The target is a PilT protein domain protein from Sphaerobacteraceae.

Target sequence: MLDRLREAGLAISLITYGAIYEGIYYGGQRQQSERGFTAFLGVIPVLPLNRSIMRHFACIRGELRQRDLIITDPDLLIAATAIDHNLTLVTRNRRDVDRIPELSLFQNA

Starting minibinder sequence: QREEGRPPFRKLLSFYQDPPFIRAFRVLLSEGEVLVDKNGVPYISLESFKKILEFLKENGVITEEQVERAEKKYKEKLEQ

All structures and effects described here are predictions, and none rests on a binding measurement.

The modeled complex suggests that alanine in place of binder Gly60 tightens binding relative to the starting design. A backbone hydrogen bond to target Asn108 gives way to packing against that residue, and binder Gln17 gains a hydrogen bond to target Thr91. The added methyl may fill space or steady the loop. This variant becomes the parent.

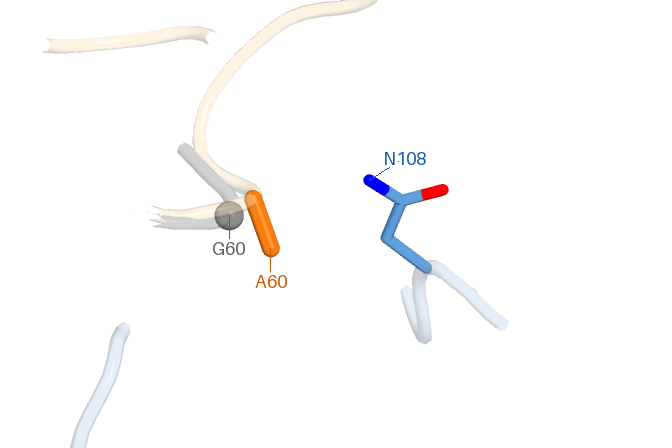
Alanine in place of Gly60 beside target Asn108, with the old side chain gray, the new one orange and target residues blue. Throughout, dashed lines are the polar contacts of just the one model drawn; the discussion ignores those that don't recur across predictions.

Consider asparagine in place of Arg10, aspartate in place of Ser14, leucine in place of Val61 and asparagine in place of Ala70. Predicted affinity is raised over the parent. Asp14, on the binder's first strand, adds hydrogen bonds to target Thr16, Thr91 and the Arg92 backbone, which may offset its closeness to the like-charged target Asp75. Asn70 bonds to the target's Ala8 backbone, Leu61 keeps valine's partners, and Asn10 touches less than arginine did. No single mutation can be credited, and all four carry forward.

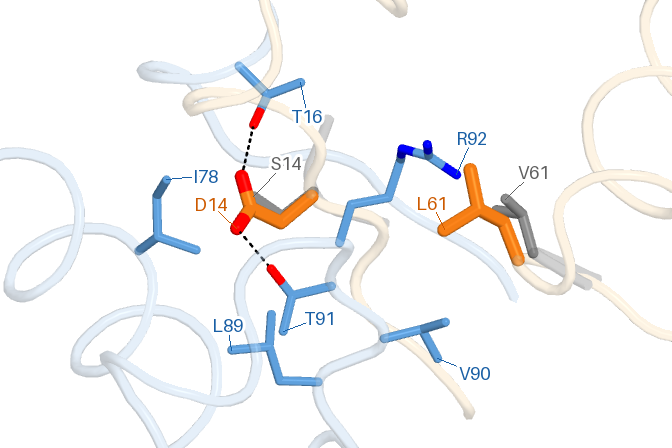
Aspartate in place of Ser14 and leucine in place of Val61, with target Thr16, Ile78, Val90, Thr91 and Arg92.

Introduced into the parent, phenylalanine in place of Pro7 is a large predicted setback for binding. The variant cannot be placed reliably on the target. This loop proline has no lasting target contact, so contacts do not explain the loss, and the parent is kept.

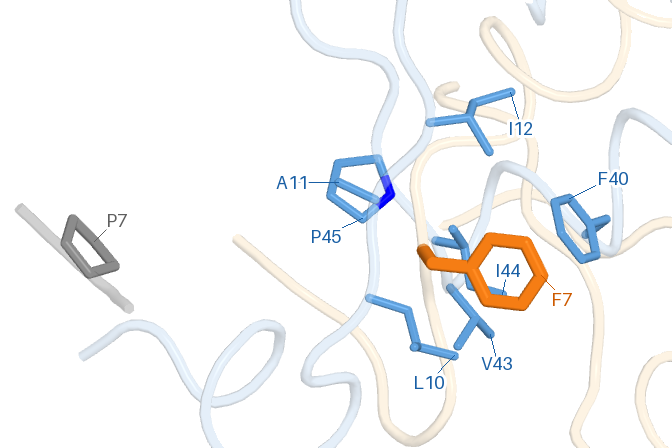
Phenylalanine in place of Pro7, laid onto the parent's pose near target Leu10, Ile12, Phe40 and Val43.

The model suggests that leucine in place of Phe21, isoleucine in place of Leu61, glycine in place of Arg69 and tyrosine in place of Asn70 together loosen binding greatly. Leu21 still meets target Arg92, but Ile61 only grazes the target, and Gly69 gives up target Glu7. Tyr70 moves its hydrogen bond from the target's Ala8 backbone to Leu10. Poorer packing and a helix weakened by glycine may both contribute.

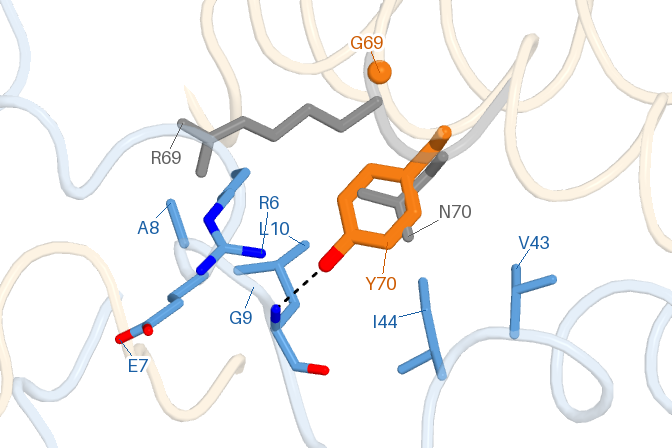
Tyrosine in place of Asn70 and glycine in place of Arg69, with target Glu7, Ala8, Leu10, Val43 and Ile44.

With alanine in place of Phe15, predicted affinity falls far below the parent's. The ring lies against target Thr16, Ile20 and Arg92, whereas alanine just brushes Thr16. Nearby binder Gln17 also loses its hydrogen bond to target Asp75. The large ring probably both buries nonpolar surface and positions the loop.

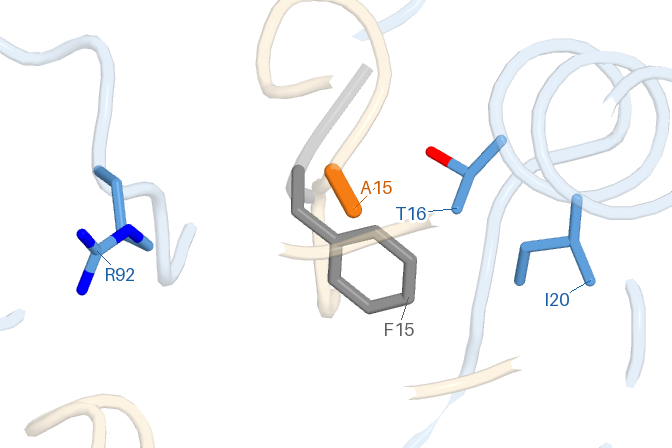
Alanine in place of Phe15, with target Thr16, Ile20 and Arg92.

Isoleucine in place of Leu12 is a predicted setback for binding. This strand residue keeps its backbone bonds to target Thr88 and Val90 and most of its pocket, including target Ala82, Leu87 and Leu89, but loses target Ala11. Branching closer to the backbone may fit the pocket less well.

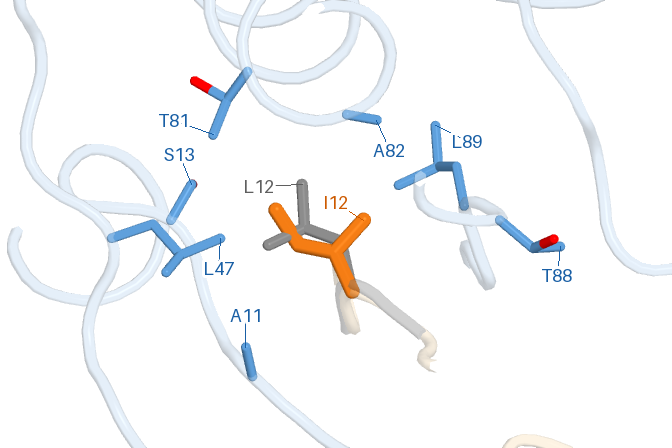
Isoleucine in place of Leu12, with target Ala11, Ser13, Thr81, Ala82 and Leu89.

The modeled complex suggests that asparagine in place of Asp14, glutamate in place of Pro42 and glutamine in place of Lys73 loosen binding. Asn14 removes the like-charge pairing with target Asp75 but loses hydrogen bonds to target Thr91 and Arg92, and binder Gln17 leaves Asp75. Glu42 forms a salt bridge with target Arg35, while Gln73 gives up target Val43 and bonds to the Glu7 backbone. The new polar contacts apparently do not repay the losses.

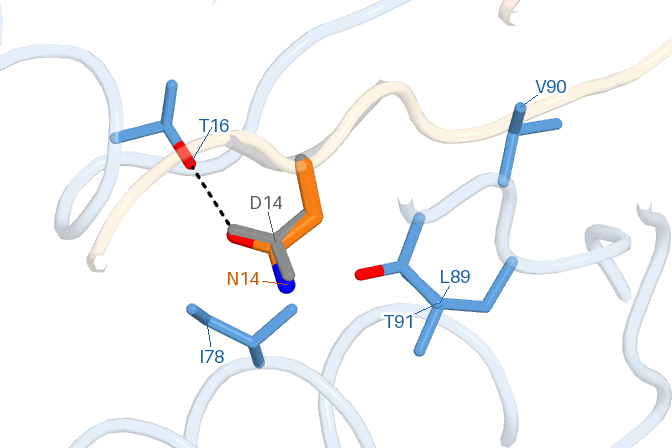
Asparagine in place of Asp14, with target Thr16, Ile78, Val90 and Thr91.

Consider aspartate in place of Pro42, isoleucine in place of Gln66 and methionine in place of Arg69. Predicted affinity is raised over the parent. On the binder's third helix, Ile66 moves from target Leu10 to Ala8 and Phe106, and Met69 moves from target Glu7 to Arg4, Leu5 and Ala8. Asp42 shifts from target Arg35 to Ala39, and binder Asn10 gains a backbone bond to target Arg6. Nonpolar cover for the target's N-terminal helix plausibly helps, though no mutation is isolated. This variant becomes the parent.

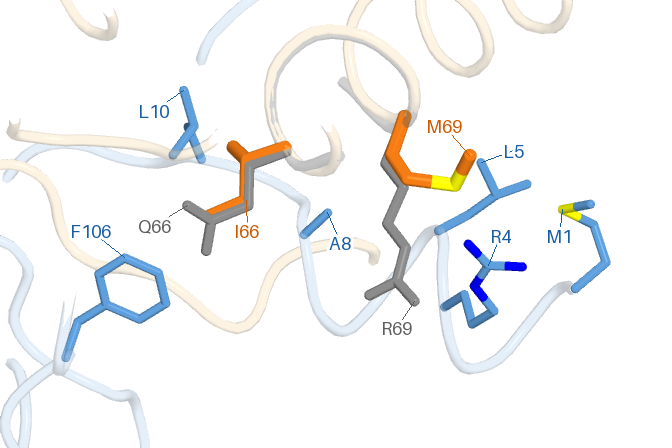
Methionine in place of Arg69 and isoleucine in place of Gln66, with the old binder laid onto the new pose beside target Arg4, Leu5, Ala8 and Phe106.

Introduced together, glutamate in place of Asp42, leucine in place of Ile44 and isoleucine in place of Lys77 are a predicted setback. Glu42 again pairs with target Arg35. Leu44 keeps contact with target Ala39 and Phe40 but lacks the backbone bond to Ala39, and Ile77 cannot replace lysine's hydrogen bond to the target's Gly42 backbone. These lost bonds may outweigh an exposed salt bridge.

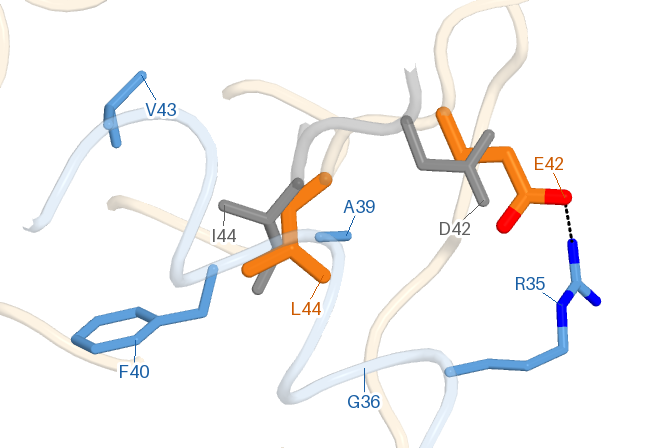
Leucine in place of Ile44 and glutamate in place of Asp42, with target Arg35, Ala39 and Phe40.

The model suggests that leucine in place of Lys11, lysine in place of Tyr16, tyrosine in place of Arg26 and lysine in place of Glu58 loosen binding sharply. Leu11 forfeits a salt bridge and a hydrogen bond with target Glu7, and Tyr26 loses hydrogen bonds to target Gly28 and Ser33. Lys16 adds a salt bridge with target Asp75, while position 58 stays off the interface. Losing the long, basic hydrogen-bond donors at 11 and 26 is a plausible cause.

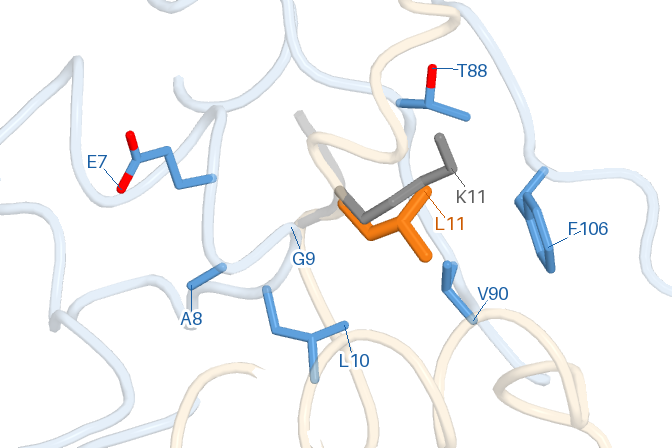
Leucine in place of Lys11, with target Glu7, Leu10, Thr88, Val90 and Phe106.

With tryptophan in place of Leu29, predicted affinity is lowered. Leucine, on the binder's first helix, rests against target Gly36, Phe37 and Phe40. Tryptophan reaches target Ile20 but lets go of Phe40, which suggests that the indole is too bulky to sit the same way.

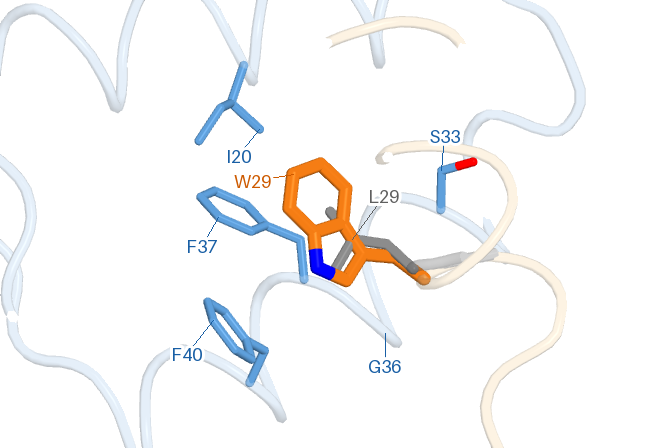
Tryptophan in place of Leu29, with target Ile20, Gly36, Phe37 and Phe40.

Threonine in place of Phe9, phenylalanine in place of Leu29, isoleucine in place of Phe49 and isoleucine in place of Met69 are jointly a large predicted setback. Thr9 abandons the ring's contacts with target Ala11, Pro45, Leu47 and Leu87. Ile49 loses target Ile44, and Ile69 no longer holds the target's N-terminal helix. Phe29 keeps leucine's partners and adds target Ser33, so lost nonpolar packing at the other sites is the likelier cause.

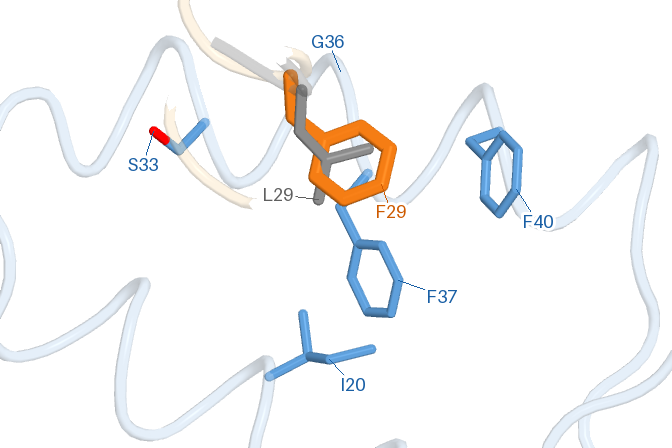
Phenylalanine in place of Leu29, with target Ser33, Gly36, Phe37 and Phe40.

The modeled complex suggests that tyrosine in place of Thr63, leucine in place of Asn70 and isoleucine in place of Lys72 loosen binding greatly. Tyr63 still touches target Phe106. Leu70 turns toward target Val43 and Ile44 and cannot bond to the Ala8 backbone, while Ile72 loses target Met1 and Leu5. The binder's third helix appears to lose its hold on the target's N-terminal helix.

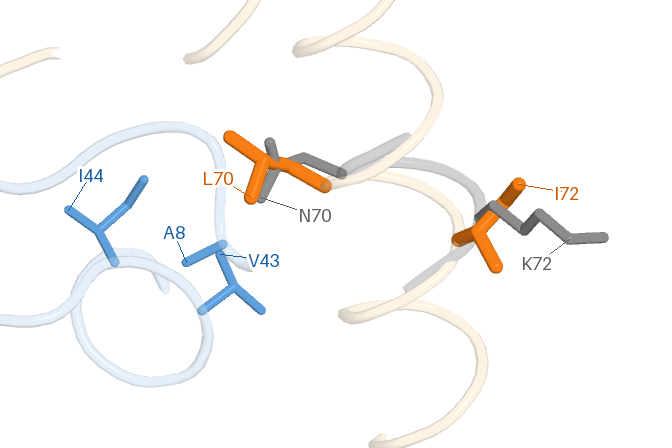
Leucine in place of Asn70 and isoleucine in place of Lys72, with the old binder laid onto the new pose near target Ala8, Val43 and Ile44.

Consider serine in place of Arg6, glutamine in place of Pro8, proline in place of Asp18 and phenylalanine in place of Ile62. Predicted affinity drops steeply, and no dependable binding arrangement emerges. Proline cannot keep Asp18's salt bridge with target Arg92, and phenylalanine may crowd a site where Ile62 skims target Leu10, Val90 and Phe106. The cause remains unresolved.

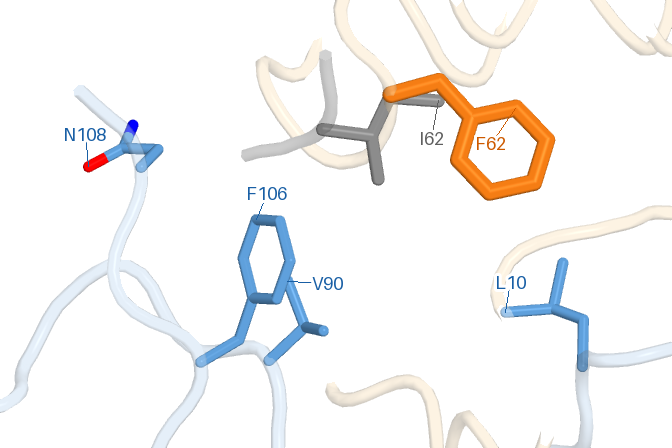
Phenylalanine in place of Ile62, with target Leu10, Val90, Phe106 and Asn108.

Introduced together, isoleucine in place of Leu13, lysine in place of Leu53 and glycine in place of Leu61 are a large predicted setback. The binder shifts on the target. Ile13 exchanges target Ile12 and Val90 for Leu10, and Gly61 has no side chain to cover target Val90, Thr91 and Arg92. Leu53 hardly reaches the target, so a charge there may instead disturb the binder's own packing.

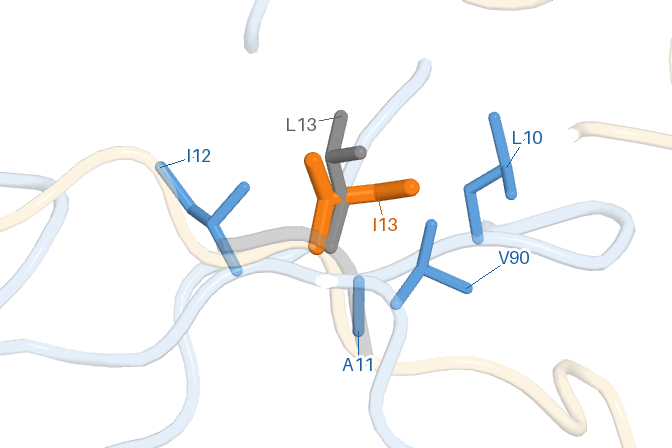
Isoleucine in place of Leu13, with target Leu10, Ala11, Ile12 and Val90.

The model suggests that isoleucine in place of Leu12, histidine in place of Leu29, alanine in place of Leu53 and tryptophan in place of Met69 loosen binding severely. The complex is too uncertain for new contacts to be read. Ile12 is already unfavorable alone in an earlier parent, and altering the nonpolar contacts at 29 and 69 may compound that.

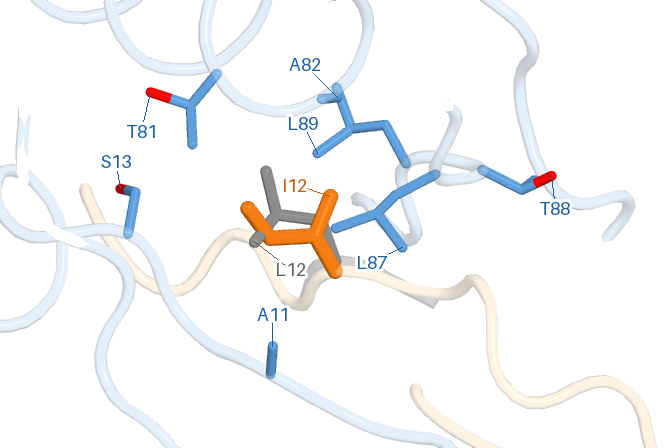
Isoleucine in place of Leu12, with target Ala11, Thr81, Ala82, Leu87 and Leu89.

With phenylalanine in place of Asn10, predicted affinity is lowered. Asn10 makes backbone bonds to target Arg6, Gly9 and Thr88, and its side chain bonds to the target's Asn86 backbone. Phenylalanine loses all of these and only leans on target Gly9 and Leu87, so the ring probably displaces the binder's backbone.

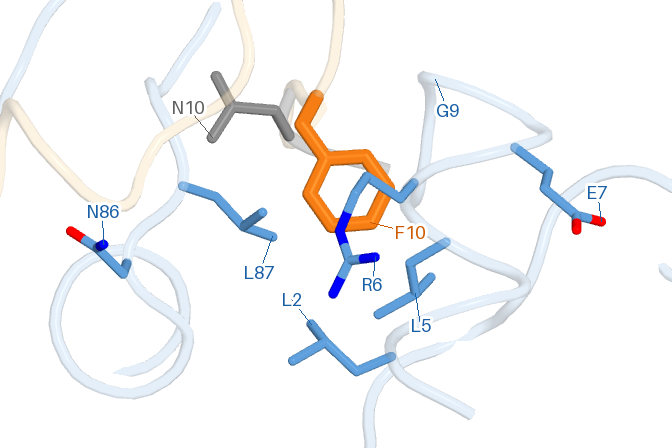
Phenylalanine in place of Asn10, with target Arg6, Gly9, Asn86 and Leu87.

Lysine in place of Leu61 is a predicted setback for binding. Leucine covers target Val90, Thr91 and Arg92, whereas the lysine variant has only a backbone hydrogen bond to target Asn108 here. A charged side chain seems ill suited to nonpolar Val90 and positive Arg92, and the parent is kept.

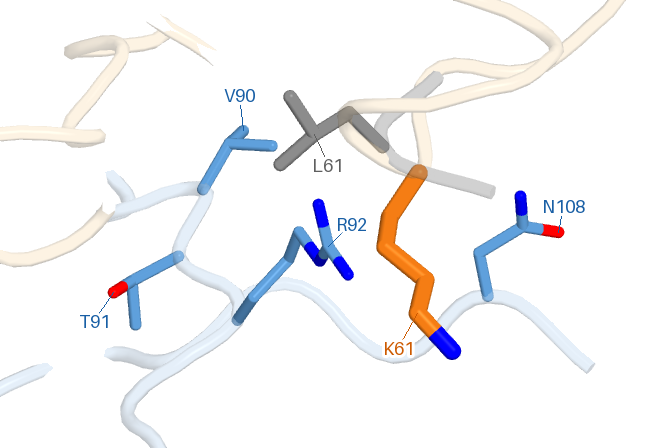
Lysine in place of Leu61, with target Val90, Thr91, Arg92 and Asn108.

The best design is the variant that introduces Asp42, Ile66 and Met69 while retaining Asn10, Asp14, Ala60, Leu61 and Asn70. Its interface is modeled with confidence, and it is predicted to bind far better than the starting design.

Final sequence: QREEGRPPFNKLLDFYQDPPFIRAFRVLLSEGEVLVDKNGVDYISLESFKKILEFLKENALITEEIVEMNEKKYKEKLEQ

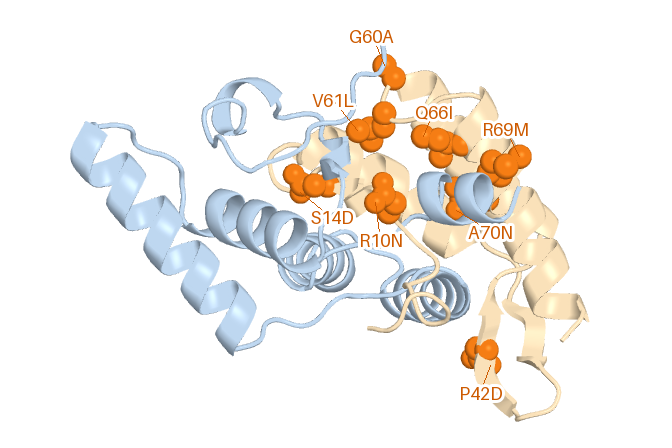
The final complex, with the target pale blue, the binder pale orange and side chains that differ from the start as orange spheres.

The predictions favor a binder whose residues 10 to 14 pair through their backbone with target Gly9, Ala11, Thr88 and Val90. Single mutations support a small polar residue at binder position 10, leucine at 12, a large ring at 15, leucine over tryptophan at 29, alanine over glycine at 60 and leucine over lysine at 61. Combined mutations point less firmly to phenylalanine at 9, basic donors at 11 and 26, aspartate at 14, and Ile66, Met69 and Asn70 against the target's N-terminal helix. The predictions disfavor replacing Pro7 with phenylalanine, shrinking nonpolar anchors, putting large rings at 10 or 29, and giving up bonds to the target's backbone for an exposed salt bridge to its Arg35.